# Minibinder substitutions against the ThsB TIR-like domain

A tryptophan that offered the binder both a ring to pack against and a backbone to hydrogen-bond with marked this site on the Thoeris protein ThsB TIR-like domain-containing protein of Dehalogenimonas sp. WBC-2. All structures and binding effects here were computed, and confirming them would take experiments.

Target sequence: MAKTKVFVSYDFDYDAPLKETVIGQSKLPDSPFSINDVSLKETVVDWQQKAREYIESCDVFLVLLGENTHKCSGVLREAKMARQLNKTRFQLRKQGHMPIPVDGAGEVIVWKWKNLKHLLKREGKFD

Starting 90-residue minibinder: MEVKKLSLEEMKEFAKKVYESKNAKLVFMLNAEPADDDDDDGDGIFIDDTEEAYKELMSFSEEDLKKYKSAQLFFSDDKLTYFAYFSKEQ

The two are predicted to dock like this:
């Protein structure tokens, strides 16, 4: 059964541990979703073009909210691409944190494994 | 990244090795779900500060773990990246 394809947008400078966490979660036995193995931006030539390709092919665009994500130009650019491509978009916030959301990047959901499984299970949502 | 199903003791052992490594990062999540009652909501936690995550994990006991259906731990150092989990699904 095909898993929901997720593109993860995050503040590369400060929030890489959050990105690694959701990648780990995507590999859990009961995960309904997959994330393309995201290369380090430092080693990817033409990241902006590659990001557009990944966003265009994904089912869901997902922002991981850190403290300054709403000001991160890379995240803002990617969210704009996702919005222009009419992608389903959500944002995750950590329990106990109320970060400023990324404008236009979708509903903010509390980052719990149960919520991720419910949010990203396929069951006709992305057909 | 390696994803491993670990006991609480094994998680603590890995976390200790990683915590003492150069550039260690730990993120600790507890997924609060009703233990024996589908209608109960439990508390969850999310700790992405390495020192706080380590201290919370090391203080965590098997008794504490009974309150949660799963625990998830991301940890990395300058060489390796691991994602570990505990689940009562067995």
């Amino acid at each position: 059964m095909a898993k929901t394809k997720v593109f993860v947008s995050y503040d590369f400078d400060y929030d890489a541990p959050l990105k690694e966490t959701v990648i780990g979660q995507s590999k859990l036995p009961d995960s309904p979703f997959s994330i393309n193995d995201v290369s380090l931006k430092e080693t990817v030539v033409d990241w902006q073009q590659k990001a557009r390709e990944y966003i265009e092919s994904c089912d869901v665009f997902l922002v991981l909210l850190g403290e300054n994500t709403h000001k991160c130009s890379g995240v803002l650019r990617e969210a704009k691409m996702a919005r222009q491509l009419n992608k389903t978009r959500f944002q995750l916030r950590k329990q106990g944190h109320m970060p400023i959301p990324v404008d236009g990047a979708g509903e903010v959901i509390v980052w719990k494994w149960k919520n991720l499984k419910h949010l990203l299970k396929r069951e006709g949502k992305f057909d | 990244m390696e994803v491993k199903k670990l006991s609480l003791e094994e998680m603590k052992e890995f976390a200790k090795k990683v915590y003492e490594s150069k550039n260690a990062k730990l993120v600790f999540m507890l997924n609060a779900e009703p233990a024996d009652d589908d209608d109960d909501d439990g508390d969850g936690i999310f700790i992405d500060d390495t020192e706080e995550a380590y201290k919370e994990l090391m203080s965590f006991s098997e008794e504490d773990l009974k309150k949660y259906k799963s625990a998830q731990l991301f940890f990395s150092d300058d060489k390796l990246t691991y994602f570990a989990y505990f689940s009562k699904e067995q």

That tryptophan, target W113, met binder N31. Binder F46 lay against target L18, K94 and W111, while binder M1, F74 and F83 covered the target's helical stretch from P17 to K27. Each variant was made from, and compared with, the template: the best design up to that point.

## E33→A, G44→R and F83→K

Together, E33→A, G44→R and F83→K were predicted to impair binding severely, and no reliable pose emerged. Binder F83 had covered target T21, G24, Q25 and L28, G44's backbone had bonded to target Q95, and E33 had lacked a steady partner. Lysine probably suited the uncharged patch poorly, though the effects could not be separated.

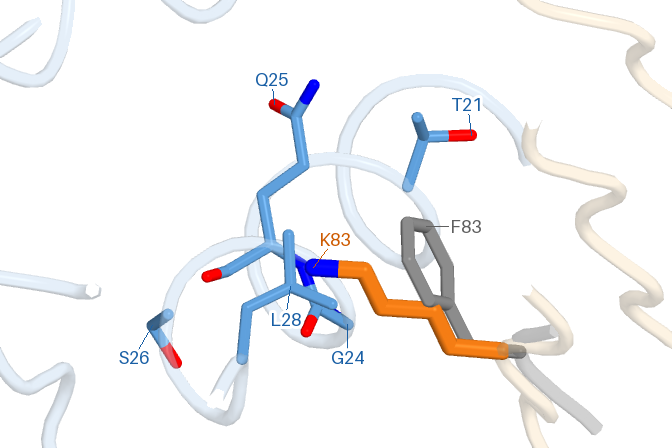
F83→K is laid onto the template's pose, with the old side chain gray, the new one orange, and target T21, G24, Q25 and L28 blue. Dashes in these pictures mark polar contacts in a single prediction; some don't hold up in repeat predictions, and the text doesn't count them.

## G44→W, F46→M and Y85→V

The variant with G44→W, F46→M and Y85→V was predicted to bind far more weakly and could not be placed confidently. It removed the F46 ring from target L18, K94 and W111 and the Y85 ring from target L28 and P29, while adding bulk beside target Q95. Lost packing or crowding could have been responsible.

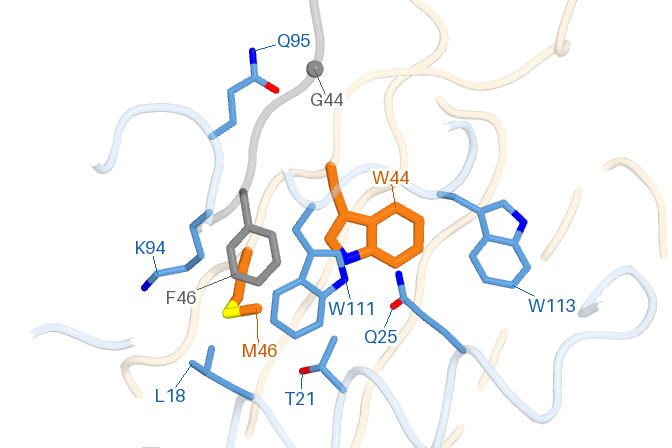
F46→M and G44→W are shown with target L18, K94, Q95 and W111.

## Q72→L

Q72→L, on strand 4, was predicted to be deleterious. Glutamine had hydrogen-bonded to target Q25, whereas leucine only rested against Q25 and L28. The added nonpolar contact apparently did not make up for the missing bond.

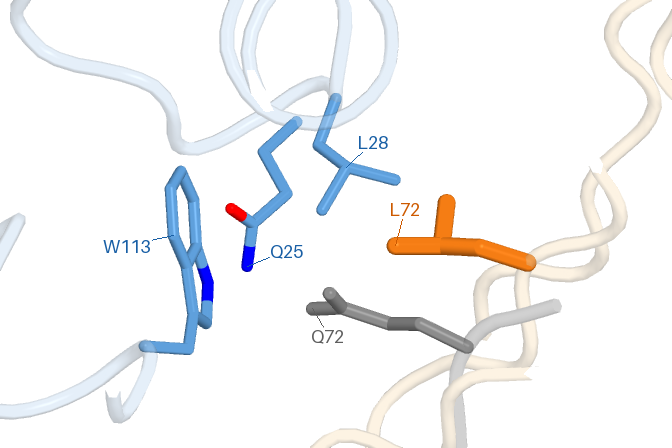
Q72→L appears beside target Q25, L28 and W113.

## F83→S

Much weaker binding was predicted for F83→S, on strand 5. Serine kept none of the ring's contacts with target T21, G24, Q25 and L28. The pose shifted, with binder F74 replacing M1 on target G24 and binder D48 losing its packing against target L18 and K94. Because glycine leaves a helix surface open, a broad ring over G24 probably helped seat the binder.

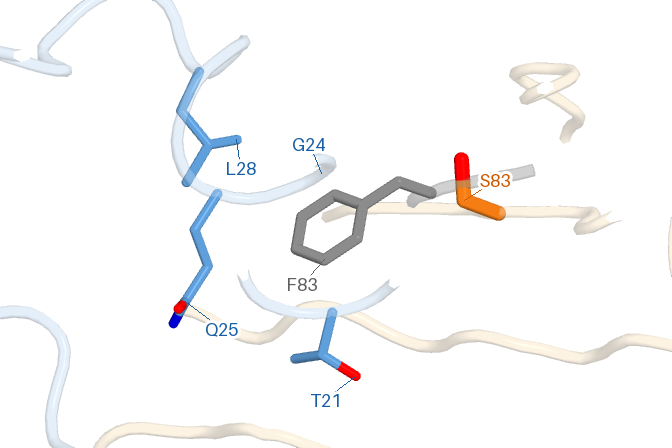
F83→S is shown with target T21, G24, Q25 and L28.

## F46→Y, F74→L and E89→Q

Combining F46→Y, F74→L and E89→Q was predicted to impair binding. Y46 kept target L18 and K94 but lost W111, and L74 kept target E20 but lost P17 and T21. Binder D48 also lost packing. These losses seemingly outweighed the removal of a like charge near target D30 and a new salt bridge from binder E33 to target K117.

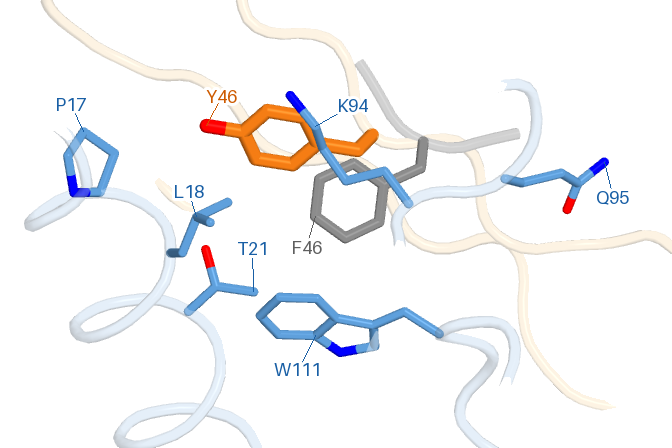
F46→Y appears among target L18, K94 and W111.

## E33→M, I45→M and F83→D

E33→M, I45→M and F83→D were jointly predicted to be strongly deleterious, leaving no dependable pose. Binder E33 had made no lasting contact and I45 had only grazed target Q95. The likeliest cause was therefore aspartate at 83, a short, charged side chain where a ring had packed on the target helix.

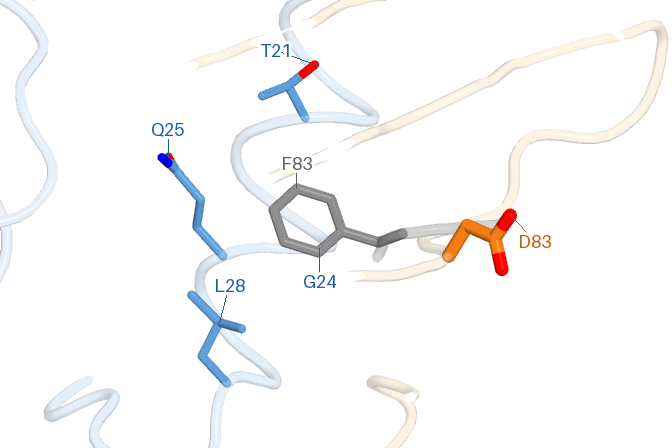
F83→D is overlaid on the template's pose near target T21, G24, Q25 and L28.

## N31→W and Q72→L

Pairing N31→W with Q72→L was predicted to weaken binding greatly, and the binder's placement became uncertain. Q72→L alone had been less damaging, which implicated W31. Tryptophan was probably too bulky to reproduce asparagine's hydrogen bond to the backbone of target W113.

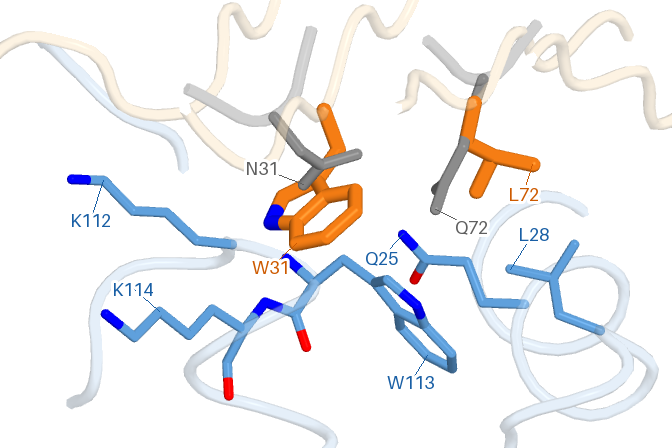
N31→W and Q72→L are laid onto the template's pose beside target Q25, L28 and W113.

## I45→L

I45→L, on strand 3, was predicted to be roughly neutral and was not kept. Both side chains merely brushed target Q95, so exchanging these similar hydrophobic residues changed little at the interface.

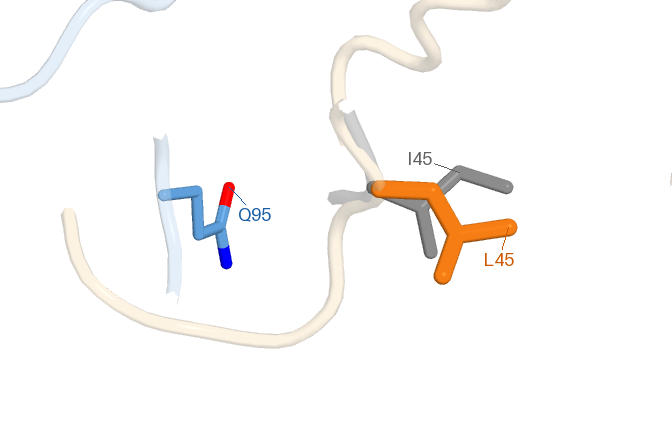
I45→L is shown next to target Q95.

## M29→S and F46→M

With M29→S and F46→M, the design was predicted to bind more weakly. Binder M29 had leaned on target W111, while the shorter serine only skimmed target T21. M46 retained target K94 and W111 but traded L18 for T21. Both substitutions plausibly thinned the packing in this hydrophobic area.

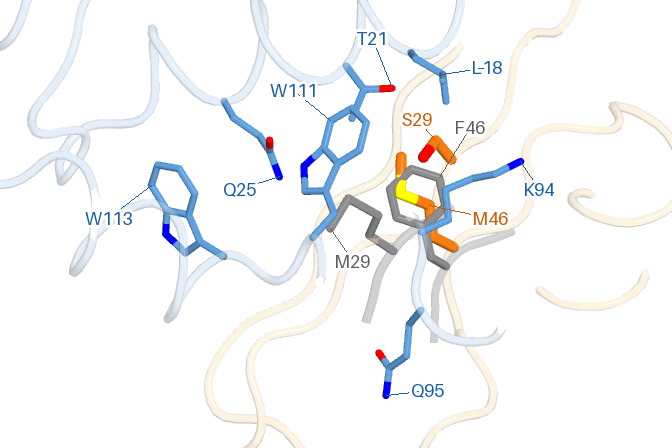
F46→M and M29→S appear with target L18, T21, K94 and W111.

## M1→K

M1→K alone was predicted to impair binding severely. The terminal methionine had lain across target E20, I23 and G24, and with lysine no trustworthy pose was found. Although E20 offered an opposite charge, this spot seemed to depend on nonpolar packing.

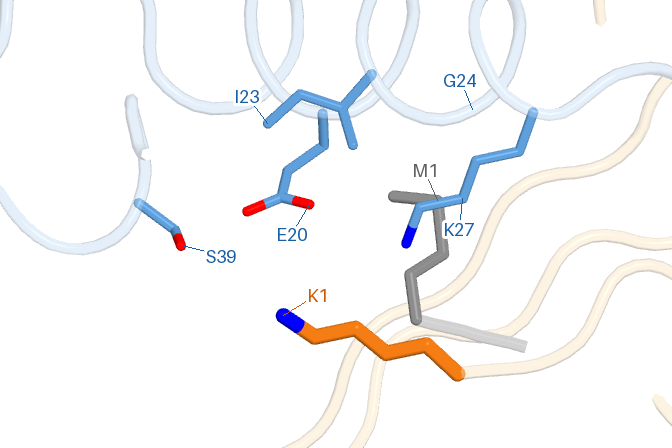
M1→K is shown near target E20, I23, G24 and K27.

## V3→W, I45→T and F46→W

Far weaker binding was predicted for V3→W, I45→T and F46→W. Binder W3 still met target K27, W46 still met target L18, K94 and W111, and T45 lost only a marginal contact. However, the pose moved, and binder M1 came away from target I23 and G24. The larger rings may have pushed the binder out of register.

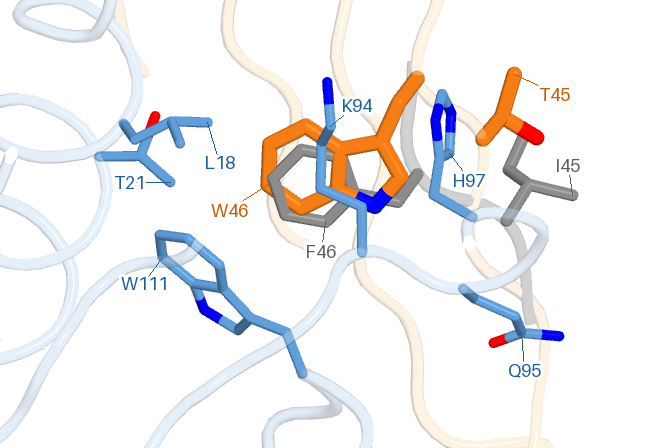
F46→W and I45→T appear beside target L18, K94, Q95 and W111.

## F83→Q

F83→Q was predicted to be highly deleterious, with no convincing pose. Glutamine is longer than serine but likewise lacks a flat, nonpolar face. This second single substitution at 83 supported the inference that the surface around target G24 and L28 favored such a face.

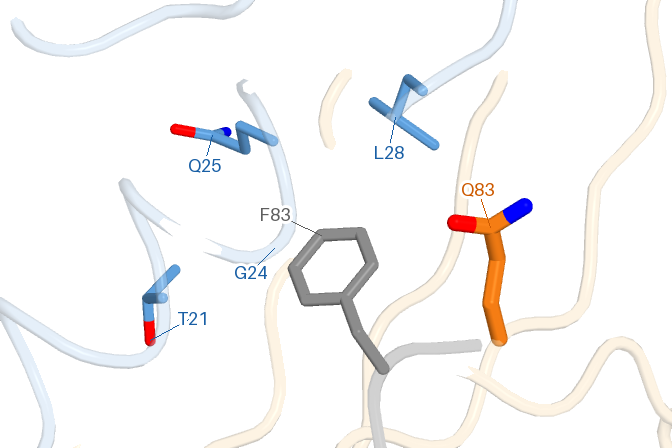
F83→Q is superposed on the template's pose with target T21, G24, Q25 and L28.

## N31→A and E89→R

N31→A with E89→R was predicted to impair binding. Alanine still touched target W113 but could not hydrogen-bond to its backbone, the more likely source of the loss. Arginine removed the like charge near target D30 without finding a steady partner.

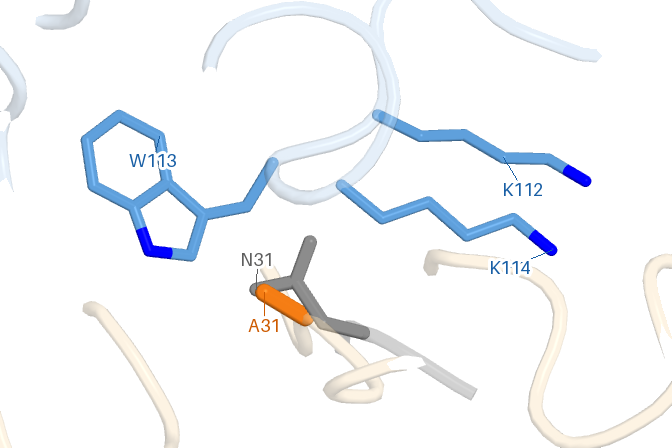
N31→A is shown with target K112, W113 and K114.

## Q72→H

Q72→H was predicted to improve binding, and this variant replaced the starting design as the template. Histidine preserved the hydrogen bond to target Q25 and added packing against Q25, L28 and W113, while binder M29 also reached target W113. Its polar ring apparently supplied both bonding and packing, where leucine had offered only packing.

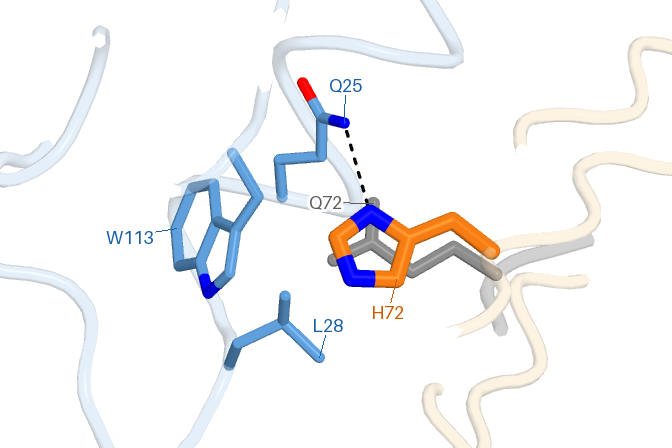
Q72→H appears among target Q25, L28 and W113.

## P34→D, F60→L and F74→L

P34→D, F60→L and F74→L were together predicted to be beneficial, and all three entered the template. Binder D34 lightly touched target K114, L60 had no steady target contact, and L74 retained target P17, E20 and T21. Binder M29 lost packing on target K112 and W113. Attraction to K114 may have helped, but the contacts did not clearly explain the gain, and F74→L had also appeared in an unfavorable combination.

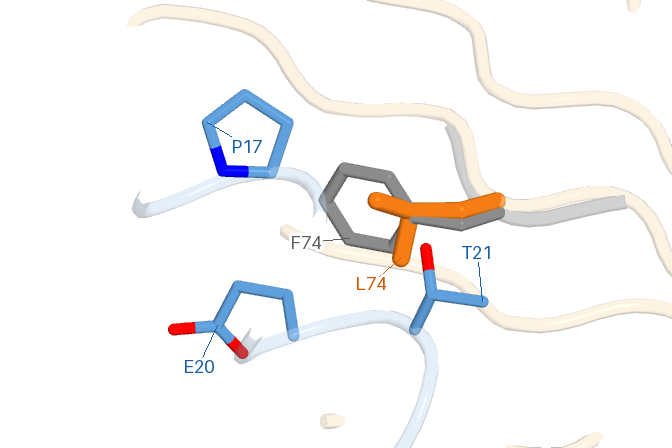
F74→L is shown against target P17, E20 and T21.

## M29→Y, G44→N and Y85→M

The variant carrying M29→Y, G44→N and Y85→M was predicted to bind much more weakly. Y29 bonded to the backbone of target W113, and N44 to target Q95 and the W111 backbone. Meanwhile, binder N31 lost its own bond to W113, binder D41 lost a salt bridge to target R93, and M85 no longer reached target P29. The new bonds seemingly came at the expense of more useful contacts.

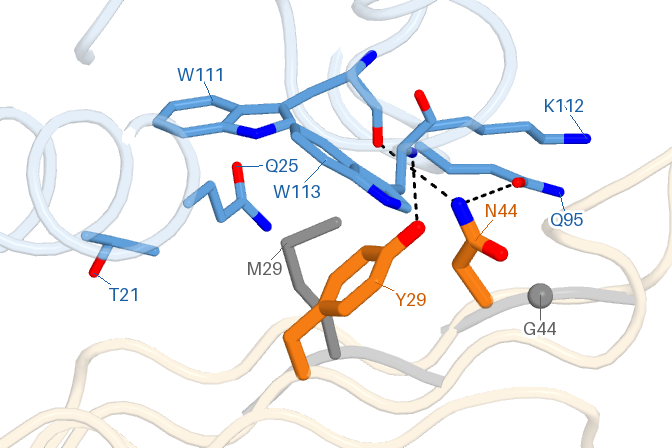
M29→Y and G44→N appear with target Q95, W111, K112 and W113.

## V27→I and M29→Q

Tighter binding was predicted for V27→I with M29→Q, and both strand 2 substitutions joined the template. Isoleucine, one carbon larger than valine, reached target L18 as well as P17. Glutamine exchanged methionine's packing on target W111 for hydrogen bonds to the W111 backbone and to target Q25, bridging two parts of the site. Either or both could have offset binder D48's lost contact with L18.

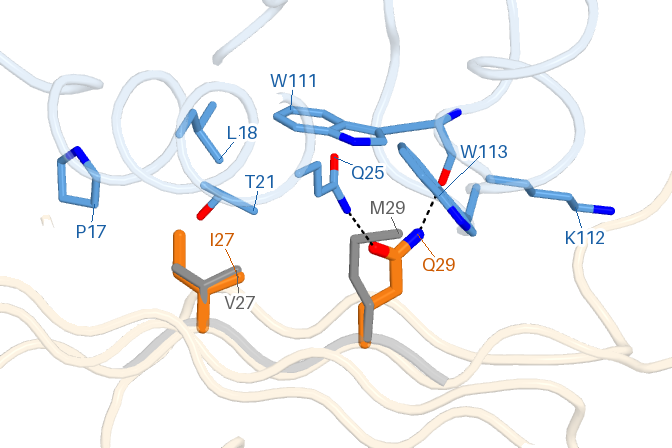
M29→Q and V27→I are shown with target P17, L18, Q25 and W111.

## N31→D

N31→D was predicted to be deleterious, so the template kept asparagine. Aspartate maintained both the packing and the backbone hydrogen bond at target W113 and also touched target K112, so the contacts did not account for the result. Partly burying a charge may have been costly.

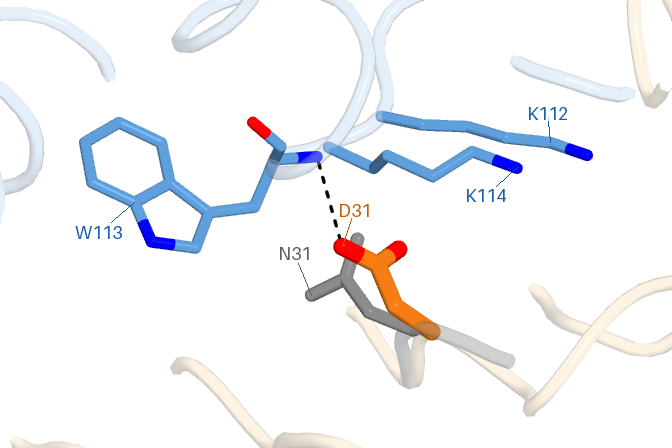
N31→D appears beside target K112, W113 and K114.

## The resulting design

The best design carried V27→I, M29→Q, P34→D, F60→L, Q72→H and F74→L. It had a confidently modelled interface and was predicted to bind far more tightly than the starting design.

Final sequence: MEVKKLSLEEMKEFAKKVYESKNAKLIFQLNAEDADDDDDDGDGIFIDDTEEAYKELMSLSEEDLKKYKSAHLLFSDDKLTYFAYFSKEQ

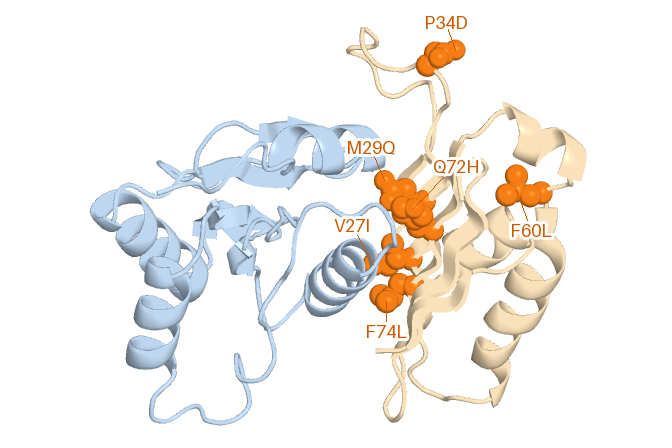
The whole complex shows the target in pale blue and the binder in pale orange, with side chains that differ from the start as orange spheres.

## What the predictions favored

Along the target helix, the predictions favored nonpolar cover, above all binder F83 over target T21, G24, Q25 and L28, and binder M1 over target E20, I23 and G24. Aliphatic side chains at binder 27 and 74 suited target P17. Binder G44, F46 and Y85 also seemed worth retaining, although they were changed only in combinations.

Around target Q25, W111 and W113, the preference was for moderately sized hydrogen-bonding side chains on the binder: histidine at 72, neutral asparagine at 31 and, alongside I27, glutamine at 29. The changes to avoid were polar or charged residues at 83, lysine at 1, leucine at 72, aspartate at 31, and probably extra bulk at 29, 31, 44 or 46.